User: Which surface of the target does this minibinder cover? The target is a DUF3781 domain-containing protein from Methanobrevibacter.

Target sequence: MKKELLSNISKIHTTELGIERIKKNLDIDVENVVEYCINLIKKENSQIKCKGKNYYIQIDNIELTINKTSYTIITAHKKK

Starting binder: NNENLSPAQRRRDQQLIDHLRLLVDAEDIPEARDFIRDLGPDGSPAAQRRLRRMLREGERRLRRRRAAQQ

Expert: It covers a patch where a target helix lies beside strands and loops, using two helices and the loop between them. Target and binder are modeled together, so every structure and binding outcome here is a prediction rather than a measurement.

User: What does the binder mutation E31A do?

Expert: Glu31, in helix 2, rests on target Thr75 and hydrogen-bonds to His77, though it lies near the like-charged Glu63. Alanine brings a predicted loss, so the start remains the working design. The variant cannot be placed reliably; glutamate's contacts probably outweigh any repulsion.

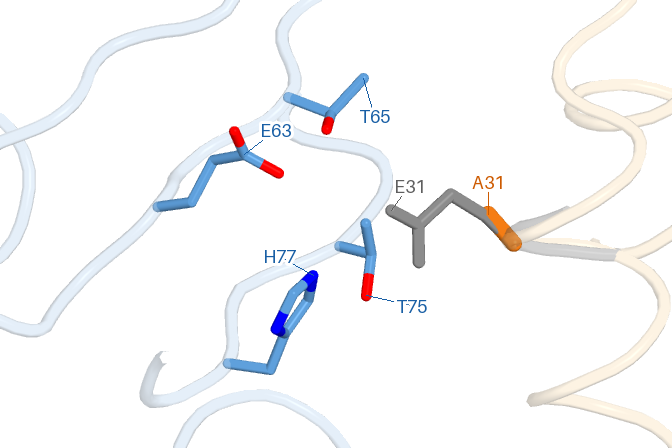
E31A overlaid on the earlier pose, with the old side chain gray, the new one orange, and target Glu63, Thr75 and His77 blue. Only one of the repeated predictions is pictured each time, with dashes for its possible hydrogen bonds; a bond that most other predictions lack is treated as absent in the text.

User: And D38Q?

Expert: Asp38, also in helix 2, forms a salt bridge with target Arg21. The predicted effect is negative. No clear binding arrangement emerges, but neutral glutamine cannot supply a charge pair, which may explain the loss.

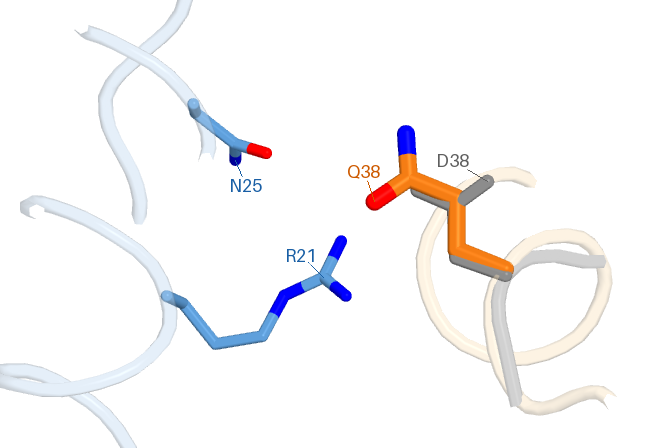
D38Q overlaid on the earlier pose, beside target Arg21 and Asn25.

User: What about L16T/E31L?

Expert: Leu16 in helix 1 lies against target Leu17, while Glu31 meets target Thr75 and His77. The pair gives a predicted loss, with the binder's placement uncertain. Leucine at 31, like alanine, cannot keep the side-chain hydrogen bond, though either mutation could be responsible.

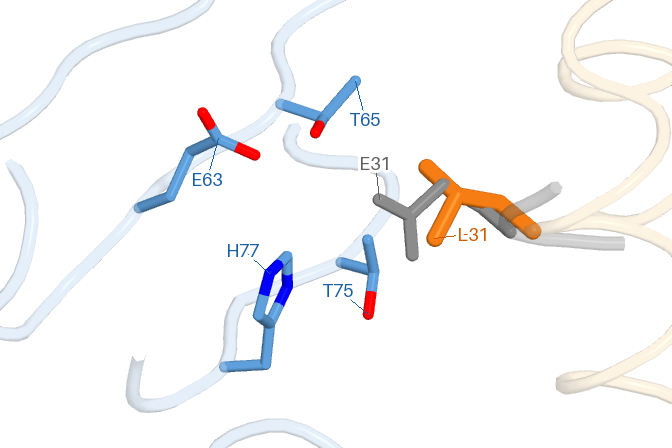
E31L near target Glu63, Thr75 and His77.

User: How does D28W fare?

Expert: Asp28, in the connecting loop, touches target Tyr56 and hydrogen-bonds to it. Tryptophan has a negative predicted effect. The modeled complex is unreliable, but a bulky ring plausibly fits poorly where a small polar group sits.

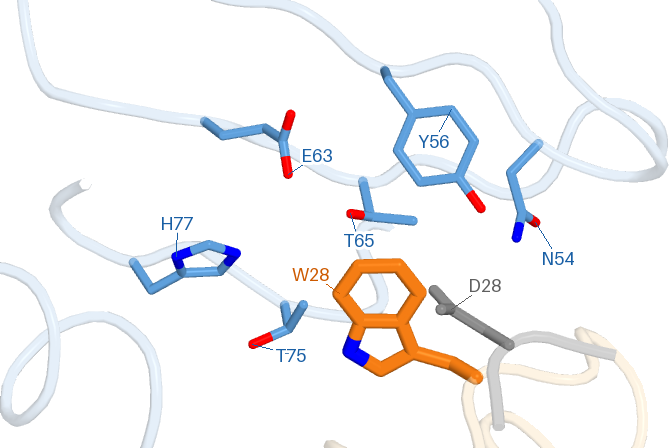
D28W among target Asn54, Tyr56, Thr75 and His77.

User: What happens with L16Q?

Expert: This replaces the leucine resting on target Leu17. Predicted binding is about the same, and the working design stays. Glutamine still contacts Leu17, although binder Arg12 loses its salt bridge to target Glu20. The contact from position 16 apparently does not require leucine.

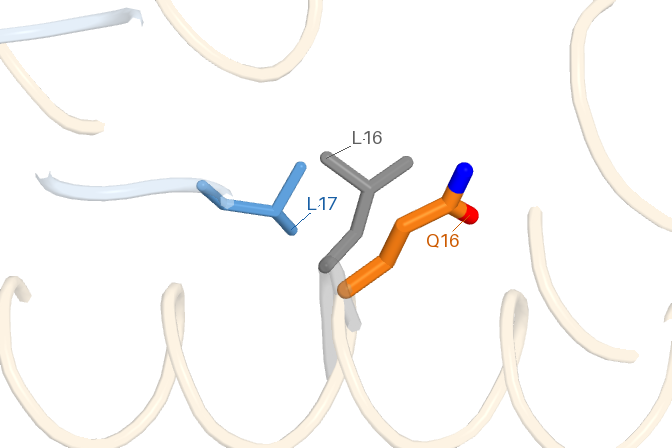
L16Q beside target Leu17.

User: And L23I?

Expert: Leu23, in helix 1, only grazes target Ile74. This step yields a predicted gain, and L23I enters the working design. Isoleucine packs against Ile74, perhaps because branching nearer the backbone suits that hydrophobic surface. Elsewhere, binder His19 gains a hydrogen bond to target Thr15, and binder Glu27 gains packing and a salt bridge with target Lys53.

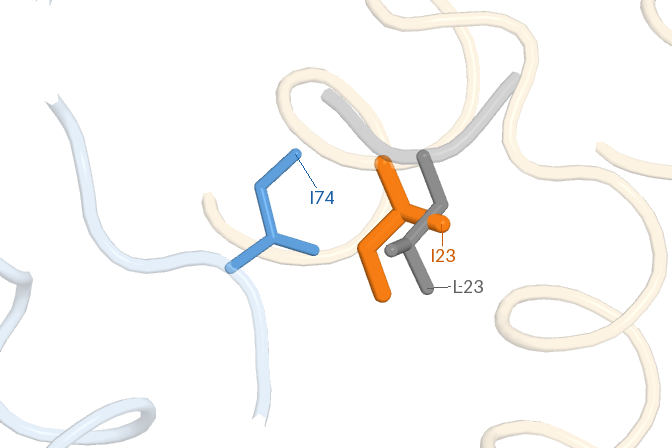
L23I beside target Ile74.

User: What does A26P/D42E do?

Expert: Ala26, in helix 1, hydrogen-bonds through its backbone to target Asn54; Asp42, in helix 2, has no consistent partner on the target. A large predicted loss follows, and the binder finds no dependable position. Proline may distort the helix, but this step cannot separate the two mutations.

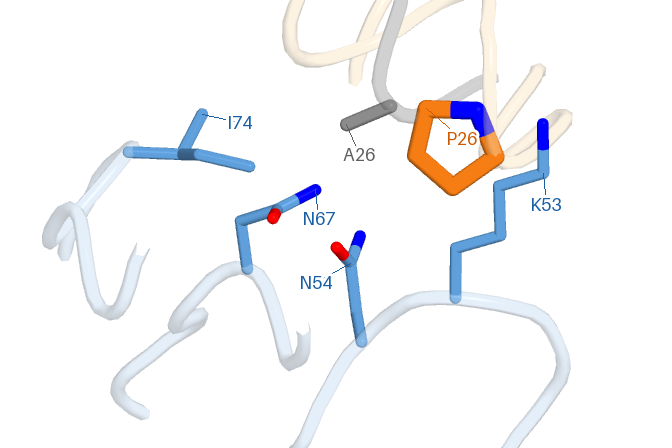
A26P near target Lys53, Asn54 and Ile74.

User: How about L22M/L39K?

Expert: Leu22, in helix 1, brushes target Thr15, Thr72 and Ile74, while Leu39, in helix 2, makes no lasting target contact. The predicted effect is positive, and both mutations join the working design.

Met22 settles against Thr72 and Ile74. Lys39 lies along target Leu17 and forms a salt bridge with Glu20. Binder Ile23 and Asp28 now pack against target Thr75, with Asp28 also hydrogen-bonding to it. Meanwhile, binder Arg12, Gln15 and Leu16 lose their respective interactions with target Glu20, Glu16 and Leu17. Methionine's flexible reach and lysine's complementary charge could both help, but neither can be credited alone.

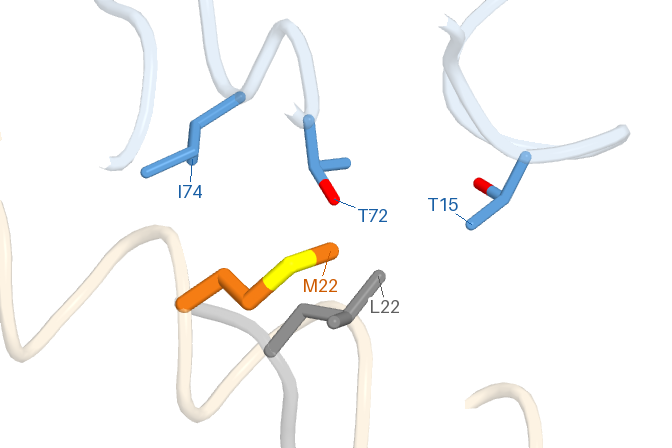
L22M beside target Thr15, Thr72 and Ile74.

User: What about A26P by itself?

Expert: In this working design, the Ala26 backbone hydrogen-bonds to target Tyr56. The predicted loss is large, with no trustworthy placement. Proline alone is therefore enough to do harm here, probably because its ring constrains a stretch of backbone that meets the target directly.

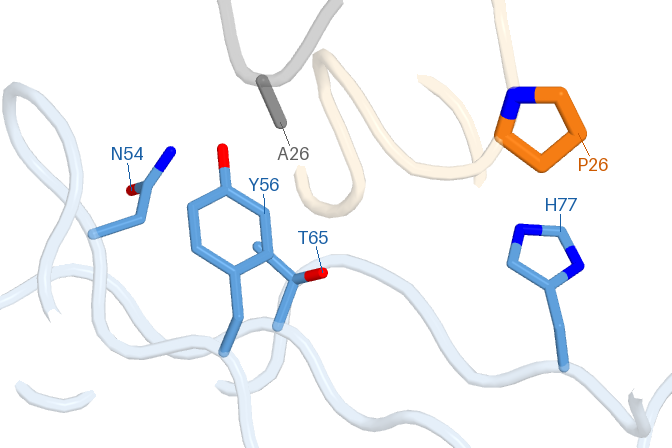
A26P overlaid on the earlier pose, near target Asn54, Tyr56 and Thr65.

User: And F35P?

Expert: Phe35, in helix 2, presses against target Leu17 and Arg21. The predicted effect is strongly negative. The new contacts are uncertain, but proline removes a broad aromatic surface and probably kinks the helix, and either could matter.

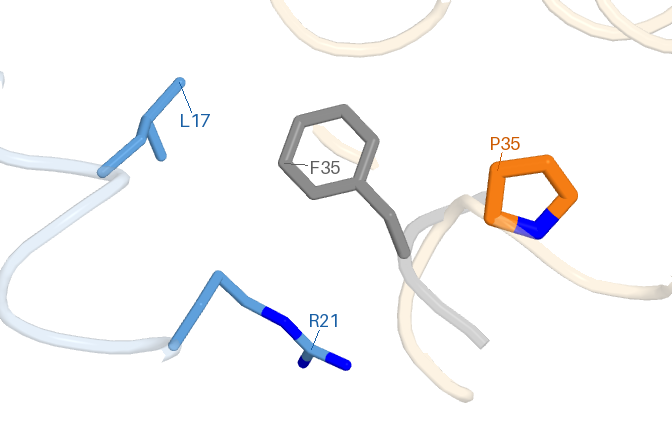
F35P overlaid on the earlier pose, beside target Leu17 and Arg21.

User: What comes of D34Y/K39R?

Expert: Asp34, in helix 2, just reaches target Arg21, and Lys39 engages target Leu17 and Glu20. Together the mutations cause a large predicted loss. Tyr34 packs against target His77, while Arg39 keeps the Glu20 salt bridge without the Leu17 packing. Binder Ile23 and Asp28 lose their hold on target Thr75, although helix 1 regains contacts with target Glu16, Ile74 and Asn54. This suggests an unfavorable shift of the binder, which either mutation might drive.

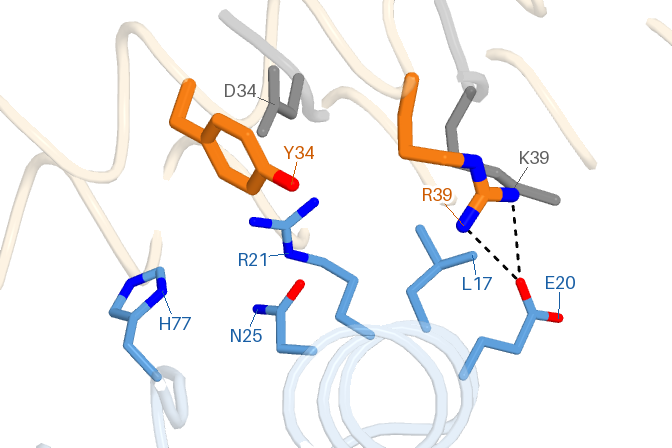
D34Y/K39R with target Leu17, Glu20, Arg21 and His77.

User: And D34T/R37D?

Expert: Asp34 skims target Arg21, and Arg37, on the same helix, sits near the like-charged target Lys24. The result is a predicted loss. Thr34 still only skims Arg21, Asp37 has no stable target contact, and binder Asp38 gains a salt bridge to Lys24. The charges look better matched, so the contacts do not explain this outcome.

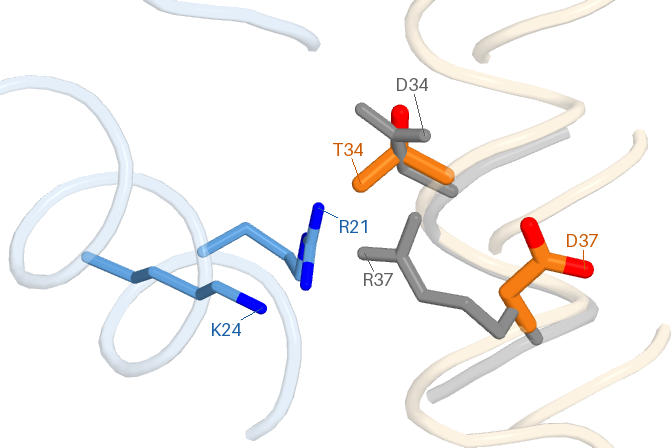
D34T/R37D near target Arg21 and Lys24.

User: What does H19W do?

Expert: His19, in helix 1, currently leans on target Leu17. Tryptophan produces a predicted gain and is carried forward. It spreads across target Thr15, Leu17, Gly18, Thr72 and Ile74, and binder Gln15 picks up packing with Leu17. The larger ring likely fills the space between the target's helix and strand, where Gly18, lacking a side chain, leaves room.

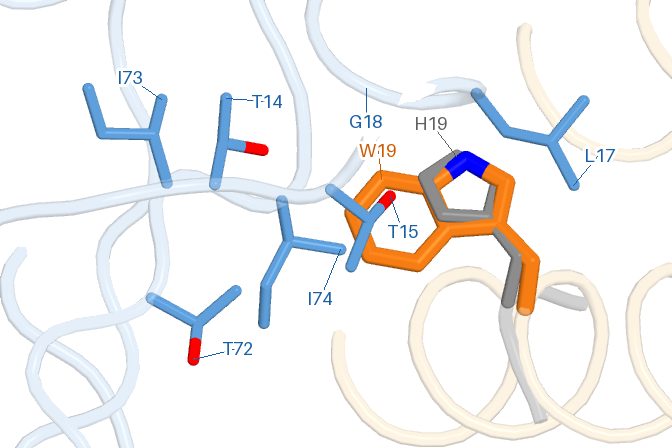
H19W among target Thr15, Leu17, Gly18, Thr72 and Ile74.

User: How does R12A fare?

Expert: Arg12, in helix 1, now makes only glancing contact with target Leu17. Predicted binding is essentially unchanged, so the working design keeps arginine. Alanine has no persistent target contact, suggesting that this position contributes little here.

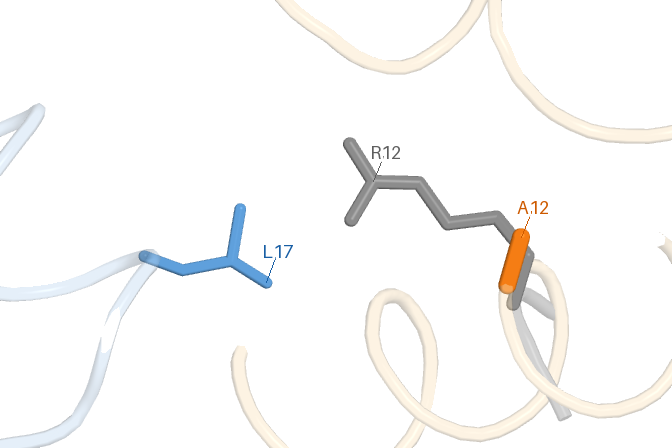
R12A near target Leu17.

User: And D28N?

Expert: The loop's Asp28 now packs against target Thr75 and His77 and hydrogen-bonds to both. The predicted effect is sharply negative. Asparagine scarcely reaches either, and binder Met22, Ala26 and Glu31 lose packing with target Thr72, Ile74 and Thr75, respectively. Asparagine is similar in size but neutral, and it swaps a hydrogen-bond acceptor for a donor. Together with D28W, this suggests that the site favors a compact carboxylate.

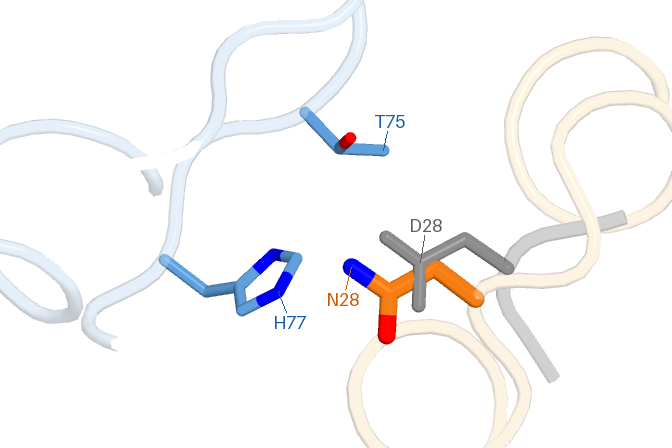
D28N beside target Thr75 and His77.

User: What about A26T/D34V?

Expert: Ala26 touches target Ile74 and bonds through its backbone to Tyr56, while Asp34 lightly contacts target Arg21. This step gives a large predicted loss. Thr26 keeps both interactions and adds target Thr65, and Val34 remains marginal, but binder Phe35 loses its packing with Arg21. Both new residues branch close to the backbone, which helices tend to disfavor, so either might disturb the fit.

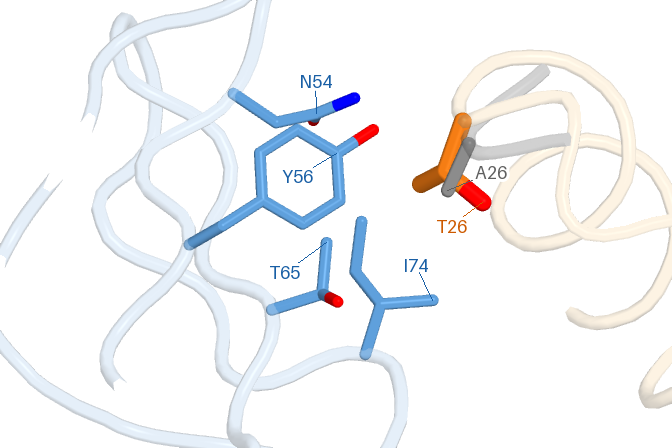
A26T among target Tyr56, Thr65 and Ile74.

User: Which design ranks highest overall, and what does this target want from a binder?

Expert: The working design carrying H19W/L22M/L23I/L39K ranks highest, with a large predicted gain over the start and a confidently modeled interface.

Its sequence: NNENLSPAQRRRDQQLIDWLRMIVDAEDIPEARDFIRDKGPDGSPAAQRRLRRMLREGERRLRRRRAAQQ

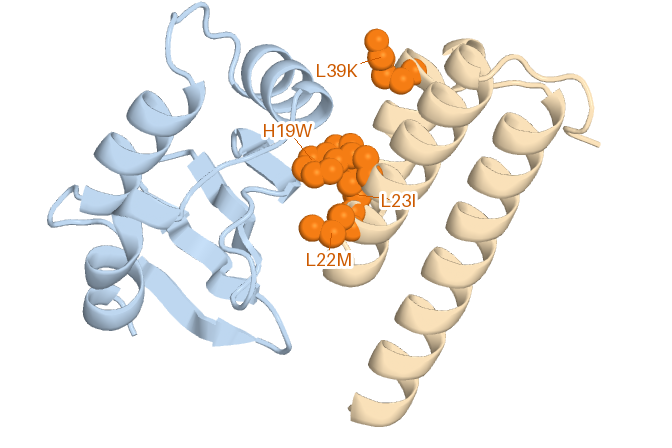
The whole final complex, with the target pale blue, the binder pale orange, and side chains that differ from the start as orange spheres.

On helix 1, the predictions favor close, largely nonpolar packing: a large aromatic at 19 spanning target Leu17 and Ile74, methionine at 22 against Thr72 and Ile74, and isoleucine at 23 against Thr75. Alanine suits position 26, where the backbone meets target Tyr56, and the loop does best with aspartate at 28, bonding to target Thr75 and His77.

On helix 2, they favor Phe35 over target Leu17 and Arg21, flanked by complementary charges. Binder Glu31 and Asp38 both pair with Arg21 in the final model, and Glu31 also hydrogen-bonds to target Asn25 and rests on Thr75 and His77. Binder Lys39 pairs with target Glu20, though its benefit is seen only alongside Met22. Positions 12 and 16 appear more forgiving.

The predictions disfavor proline at 26 or 35 and removal of the acids at 28, 31 or 38, even for a similar amide. Replacing Asp34 also calls for caution, although each predicted loss there involves another mutation.